Side-chain replacements in a nanobody against a histidine kinase domain

The target is a Verrucomicrobiota protein containing a signal transduction histidine kinase subgroup 3 dimerisation and phosphoacceptor domain, with the sequence: MSEISKGPGEPSLSAEELYRELHDGLCQSITASLFFAQNLRSRLQKADHRDEGLLDLADKVVNAATNATTDMRVLLKKLASDQPIPGNAAGRKGQD

The binder is a nanobody (VHH), numbered sequentially rather than by an antibody scheme, and it starts as: EVQLVESGGGLVQAGGSLRLSCVASGIDVERYLMAWYRQPPGNERDWVATISRKNINYADSVKGRFTVSRDNAKNTLYLQMNSLEPEDTATYYCWDFMDDIWGQGTLVTVSS

Here is the predicted structure of the unmutated complex.
Amino acid sequence: MSEISKGPGEPSLSAEELYRELHDGLCQSITASLFFAQNLRSRLQKADHRDEGLLDLADKVVNAATNATTDMRVLLKKLASDQPIPGNAAGRKGQD
Amino acid sequence: EVQLVESGGGLVQAGGSLRLSCVASGIDVERYLMAWYRQPPGNERDWVATISRKNINYADSVKGRFTVSRDNAKNTLYLQMNSLEPEDTATYYCWDFMDDIWGQGTLVTVSS
Repeated sequence: MSEISKGPGEPSLSAEELYRELHDGLCQSITASLFFAQNLRSRLQKADHRDEGLLDLADKVVNAATNATTDMRVLLKKLASDQPIPGNAAGRKGQD
Repeated sequence: EVQLVESGGGLVQAGGSLRLSCVASGIDVERYLMAWYRQPPGNERDWVATISRKNINYADSVKGRFTVSRDNAKNTLYLQMNSLEPEDTATYYCWDFMDDIWGQGTLVTVSS
């Protein structure tokens, strides 16, 4: 099985290209979403007229964004490890 | 092993400048999503800026005042902080997304 083959038909990305697109693009968006959700929650906690329903909703959004960030990390790690590169002997040290 | 070590924090007067460094080992700062966060006293960590191969993004509160850069030869991420305000007082951390690793942090205190 080859993830890297570029068959006919629709455009395809190599595993390395897909990893880089996700890492450089989508990961930034997911991480920014987590930060803004945390900021929103903090502002609601500090508001003079606290809305406990909105605070609960904000907590749920923060949790969902945290899970998305964690899931993305797991996916990227799996994608990076699915296709061993010939000559790759050591983990992180081999690339420095 | 992956390590991140922040430095460059200190006491500075409002309107001043500081440059923070994050020296990385075990990863290439050029290849990975890295970020600066800060934790004001008694508060949660706040996102400051993110850098990837293609993009740099800033939180609105620091945009125009803070600049992220990197020196790939020294494997170091920088945060240049200008026009500092007392609200910028915090412990600043660099963060490696892929390994979910933080440094020990460096304290910045901005006096009015």

The site is helical, running along target residues Y19 to K46 and T69 to K77. The starting binder sets CDR1 near target R20 and H23, CDR2 against D24 and Q28, and CDR3 against C27 and the T69 to K77 stretch, while its framework W47 covers target F35 and F36. Every structure and binding effect described here is computed, not measured. Each variant is built on the working design, the best so far, and compared with it.

Variant 1. F97->L shrinks a CDR3 residue that lies against target C27, T69, M72, R73 and L76 and forms a backbone hydrogen bond with R73. The variant is predicted to bind worse and is dropped. No reliable pose emerges, but leucine plausibly covers less of this partly nonpolar patch than a flat ring does.

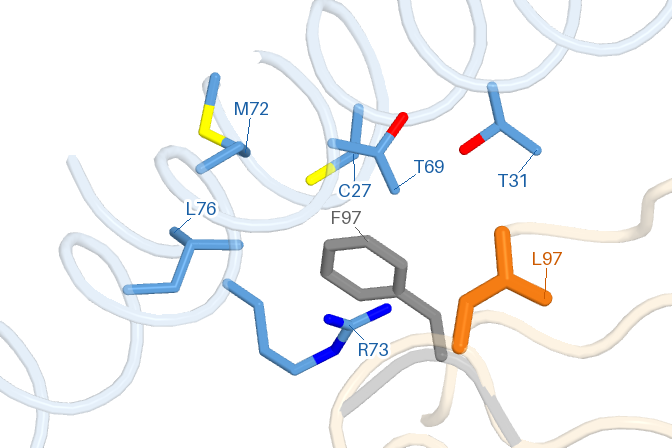
F97->L laid onto the earlier pose near target C27, T69, M72 and R73, with the old side chain gray, the new one orange and target residues blue. Dashes in these pictures mark polar contacts in a single prediction; the discussion ignores those that don't recur across predictions.

Variant 2. K54->R alters a CDR2 lysine that forms a salt bridge with target E21 and rests against D24. Applied to the working design, the replacement is binding-neutral in the prediction, so lysine stays. The arginine pairs with target D24 instead of E21, apparently trading one acidic partner for another.

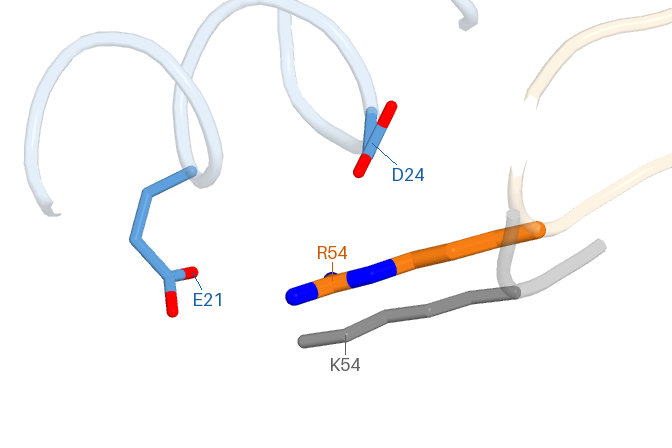
K54->R beside target E21 and D24.

Variant 3. Y32->L changes a CDR1 residue that only grazes target Y19 and H23, and F97->R replaces the ring lying between target C27 and R73. With both included, the binder is expected to fall far short of the working design, and neither is kept. The variant has no dependable pose. A positive charge on nonpolar surface beside target R73 is a likely liability, though the two effects cannot be separated.

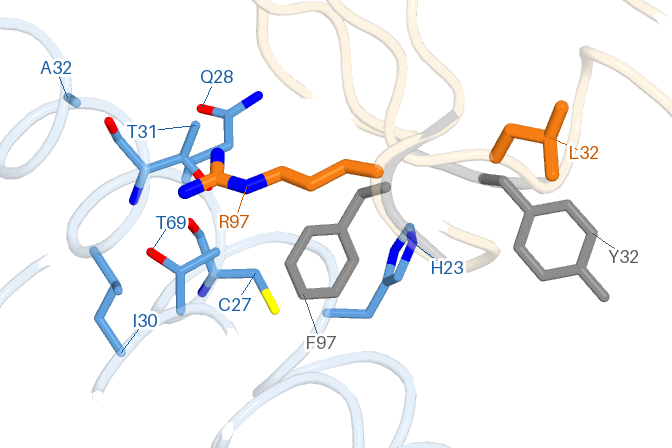
F97->R and Y32->L laid onto the earlier pose, near target H23, C27, Q28, T31 and T69.

Variant 4. R31->S removes a CDR1 charge close to the like-charged target R20, and N55->K changes a CDR2 residue with a backbone hydrogen bond to target Q28. The pair neither helps nor hurts computed binding and is set aside. The serine just brushes target H23, and the lysine finds no lasting partner. Relief of repulsion may offset the lost bond, or both may matter little.

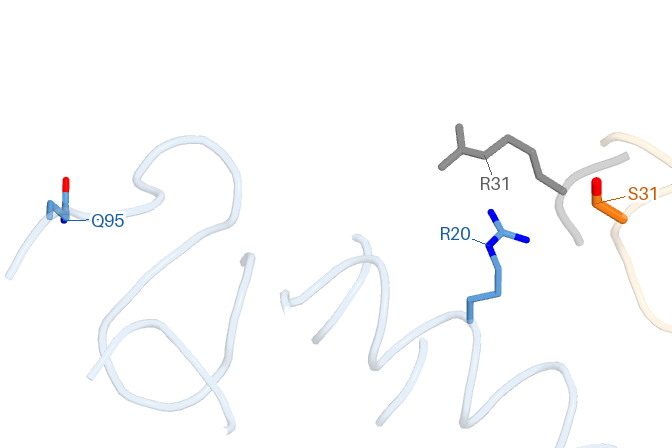
R31->S with target R20 and Q95.

Variant 5. F97->Y adds a hydroxyl to the ring that contacts target C27, T69, M72, R73 and L76. This variant probably binds better, by the prediction, and becomes the working design. The tyrosine lies against target C27, T31, T69 and R73, keeps the backbone bond to R73, and adds hydrogen bonds to the backbone of T69 and R73. Its contacts with target M72 and L76 lapse, as does binder M98's packing against target K77. The likely gain comes from anchoring an aromatic ring with directional polar bonds.

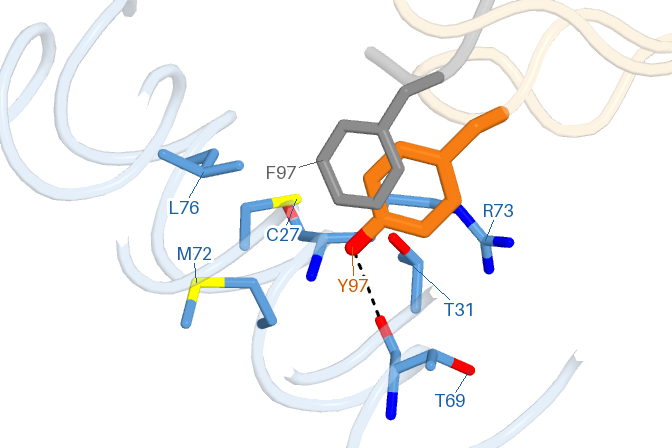
F97->Y among target C27, T31, T69, M72, R73 and L76.

Variant 6. D100->Y exchanges a small CDR3 acid resting against target R73 for a large ring. In the model the replacement strongly disfavors binding, and it is discarded. With no trustworthy pose, the cause is uncertain, though a second tyrosine may crowd the surface around target R73 that binder Y97 already uses.

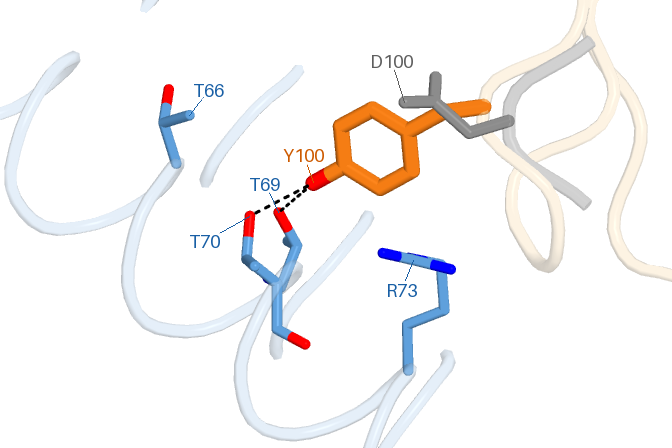
D100->Y near target T66, T69, T70 and R73.

Variant 7. Y97->F removes the hydroxyl from the residue bonded to the backbone of target T69 and R73, and D99->N neutralizes a CDR3 residue in faint contact with target K77. Carrying both, the binder is predicted to underperform the working design, which stands. The phenylalanine keeps the same packing and its own backbone bond to target R73 but loses the side-chain hydrogen bonds, while the asparagine still only skims K77. This agrees with variant 5 on the hydroxyl's value, although the lost charge may contribute.

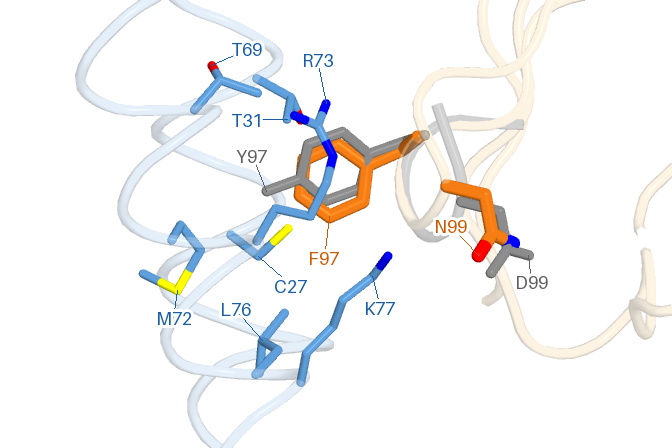
Y97->F and D99->N with target C27, T31, T69, R73 and K77.

Variant 8. W95->Y reduces the CDR3 ring system that sits against target F35. The replacement hurts predicted binding badly, and tryptophan is retained. No credible pose is available to explain it. The broad indole may be needed to cover target F35, to support the binder's own loop, or both.

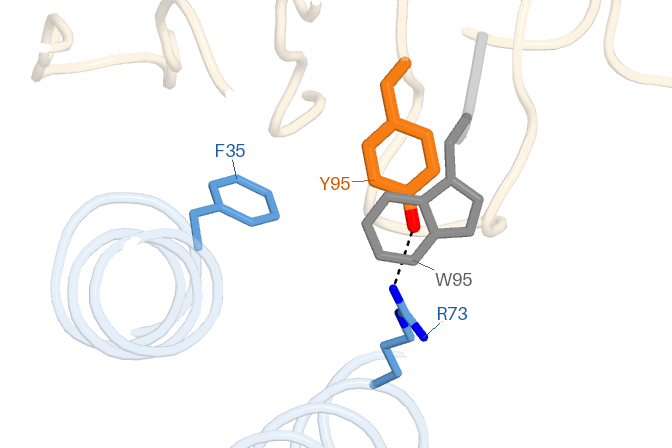
W95->Y with target F35 and R73.

Variant 9. L33->I moves the branch point of a CDR1 side chain that, in the working design, contacts target T31 and F35. The variant is predicted to bind better and is carried forward. The isoleucine now leans on target Q28, and binder A35 gains contact with target F35. Since size and hydrophobicity hardly change, shape is the likely reason, with the branch nearer the backbone letting CDR1 sit more snugly on the helix.

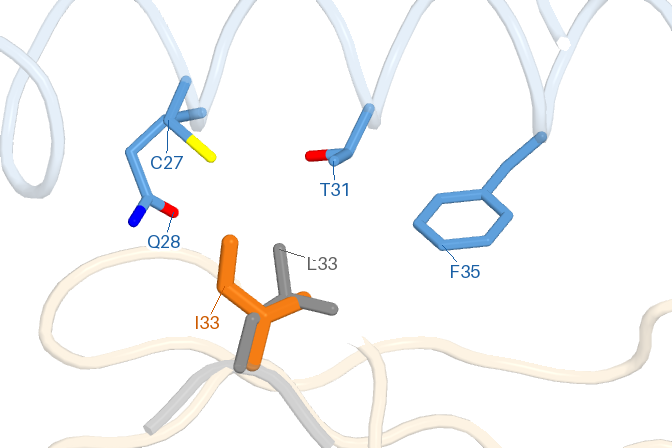
L33->I beside target C27, Q28, T31 and F35.

Variant 10. Y32->D changes a CDR1 residue that now has no stable target contact, and T50->N changes a CDR2 residue that now lies against target F35. Together they favor binding in the model, and both enter the working design. The aspartate lightly touches target H23, and the asparagine stays against F35. These contacts do not explain the gain, and neither replacement can take the credit alone.

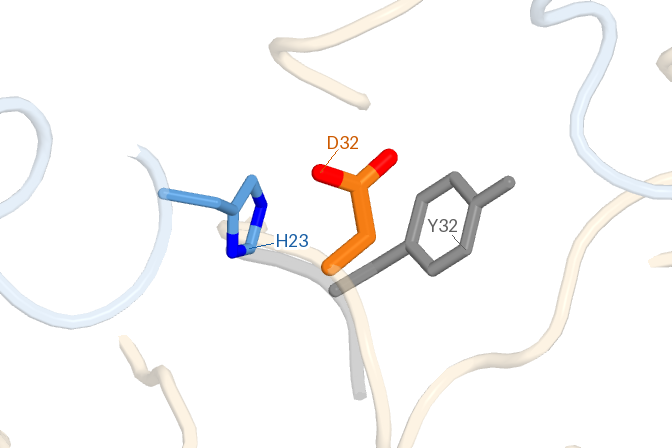
Y32->D near target H23.

Variant 11. I27->T makes a CDR1 position with no consistent target contact smaller and more polar. With it, the binder is expected to track the working design closely, so isoleucine stays. The threonine also finds no partner. Binder R31 gains a backbone hydrogen bond to target H23, apparently too little to matter.

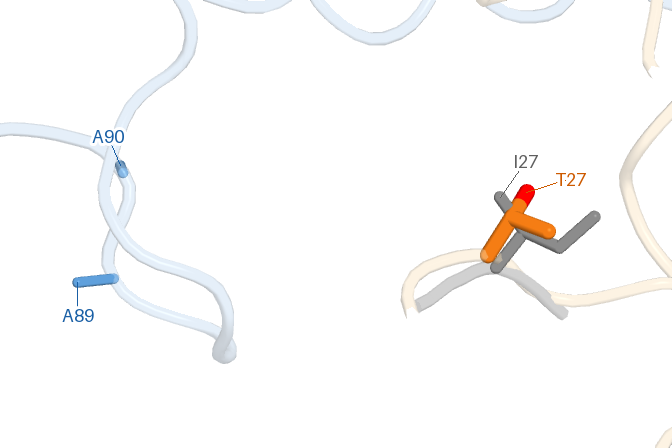
I27->T with target A89 and A90.

Variant 12. I27->F puts a ring at that same unengaged position, and N57->D adds a charge to a CDR2 residue lying against target F36. Computed binding is neither helped nor hurt, and the pair is not adopted. The phenylalanine grazes target R92, outside the helical site, and the aspartate keeps the contact with F36. Binder D60 loses a hydrogen bond to target N39, with no evident net cost.

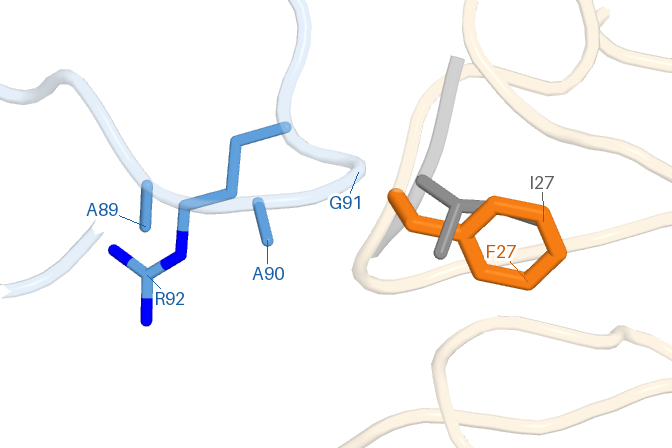
I27->F near target A89, A90, G91 and R92.

Variant 13. D28->T removes an acid from a part of CDR1 that does not hold onto the target. The variant is predicted to bind about equally and is left behind. The threonine makes no regular contact either, which probably explains the indifference.

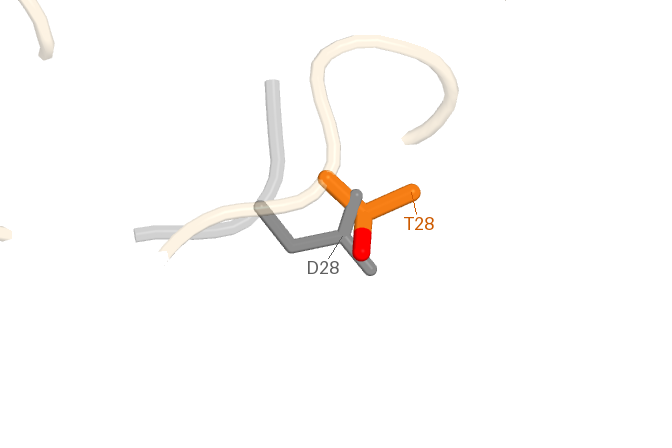
D28->T, with no target residue close enough to be drawn.

Variant 14. R31->L removes the binder charge near target R20, and D100->S removes the acid resting on target R73. The combination is modelled as binding-neutral, and the working design is unchanged. The leucine forms a backbone hydrogen bond with target H23, the serine scarcely reaches R73, and binder M98 loses contact with H23. As in variant 4, removing the apparent repulsion brings no net gain, though the second replacement could mask one.

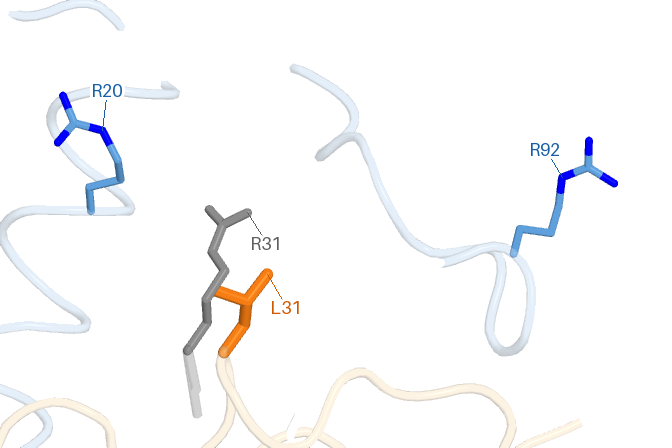
R31->L with target R20 and R92.

Variant 15. D100->Y again replaces the aspartate against target R73, now in a binder carrying D32, I33 and N50. With this tyrosine the binder is expected to underperform the working design, and aspartate remains. This time a pose is available, in which the tyrosine hydrogen-bonds to target T69 and T70 and lies against R73. However, the backbone bond to target R73 passes from binder Y97 to M98, and M98 loses target H23. The ring seems to win its contacts by displacing the loop, which could also account for the larger loss in variant 6.

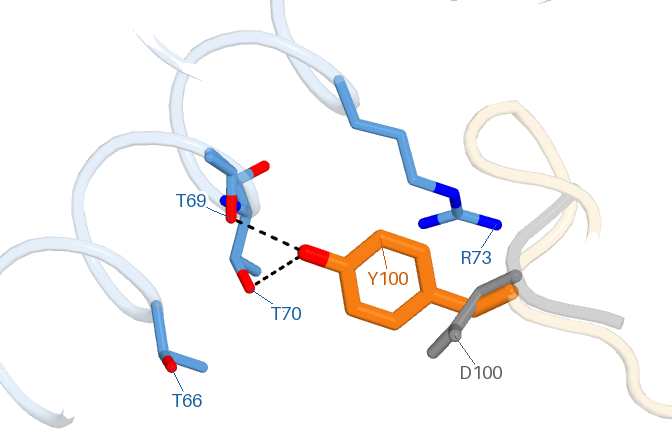
D100->Y beside target T66, T69, T70 and R73.

Variant 16. E30->M swaps an acid for a nonpolar chain at a CDR1 position with no persistent target contact. The predicted binding is about the same, and glutamate is kept. The methionine likewise stays off the target, so its hydrophobicity presumably goes unused.

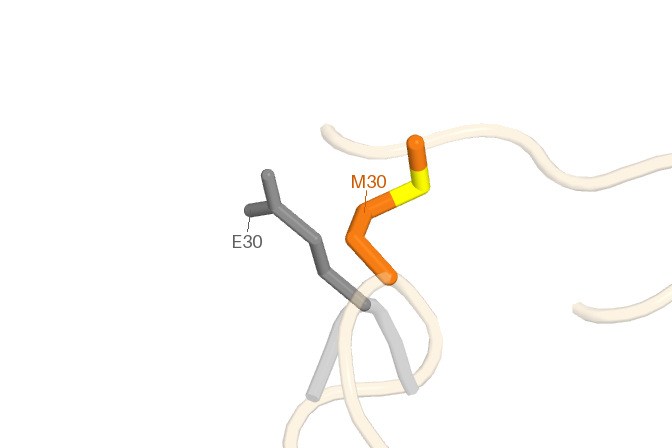
E30->M, with no target residue near enough to be drawn.

The best design overall comes from variant 10 and carries Y32->D, L33->I, T50->N and F97->Y. It is predicted to bind far better than the starting binder, with a confidently modelled interface, and its sequence is: EVQLVESGGGLVQAGGSLRLSCVASGIDVERDIMAWYRQPPGNERDWVANISRKNINYADSVKGRFTVSRDNAKNTLYLQMNSLEPEDTATYYCWDYMDDIWGQGTLVTVSS

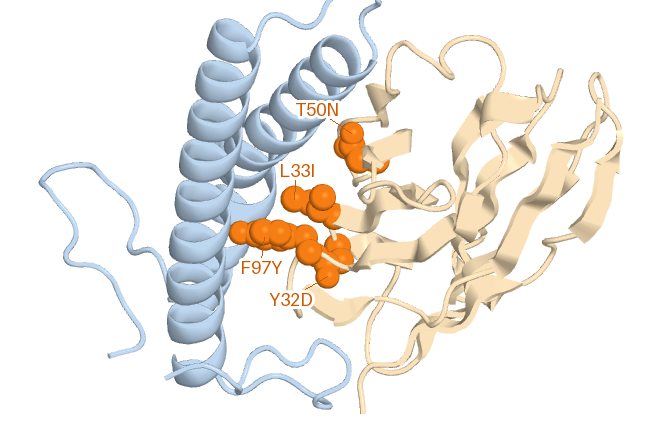
The final complex, with the target pale blue, the binder pale orange and the side chains that differ from the start as orange spheres.

The predictions favor a binder that covers two patches. At the first, between target C27, T31, T69 and R73, binder position 97 does best as tyrosine, whose ring packs while its hydroxyl reaches the target backbone. Binder M98 extends this patch to target Y19, H23 and L76. At the second, around target F35, binder position 95 favors tryptophan over tyrosine, and position 33 favors isoleucine over leucine. In the final model, I33 spans target C27, Q28, T31 and F35, and binder A35, W47 and N50 also meet F35. Binder D32 and N50 are supported only as a pair.

Polar contacts surround these patches in the model: binder S52 with target Q28, Y37 with Q38, D60 with N39 and R43, D46 with K46, and D99 with K77. None of these is tested alone. Binder position 54, by the acidic target D24, accepts lysine or arginine. Position 100, by target R73, appears to suit a small polar residue, with aspartate retained and serine tolerated in a paired replacement.

The predictions argue against leucine at binder position 97 and probably arginine there too, against tyrosine at 95, and against tyrosine at 100 even when it makes new hydrogen bonds. The replacements tried at binder positions 27, 28, 30 and 31, on the fringe of the interface, offer no predicted gain.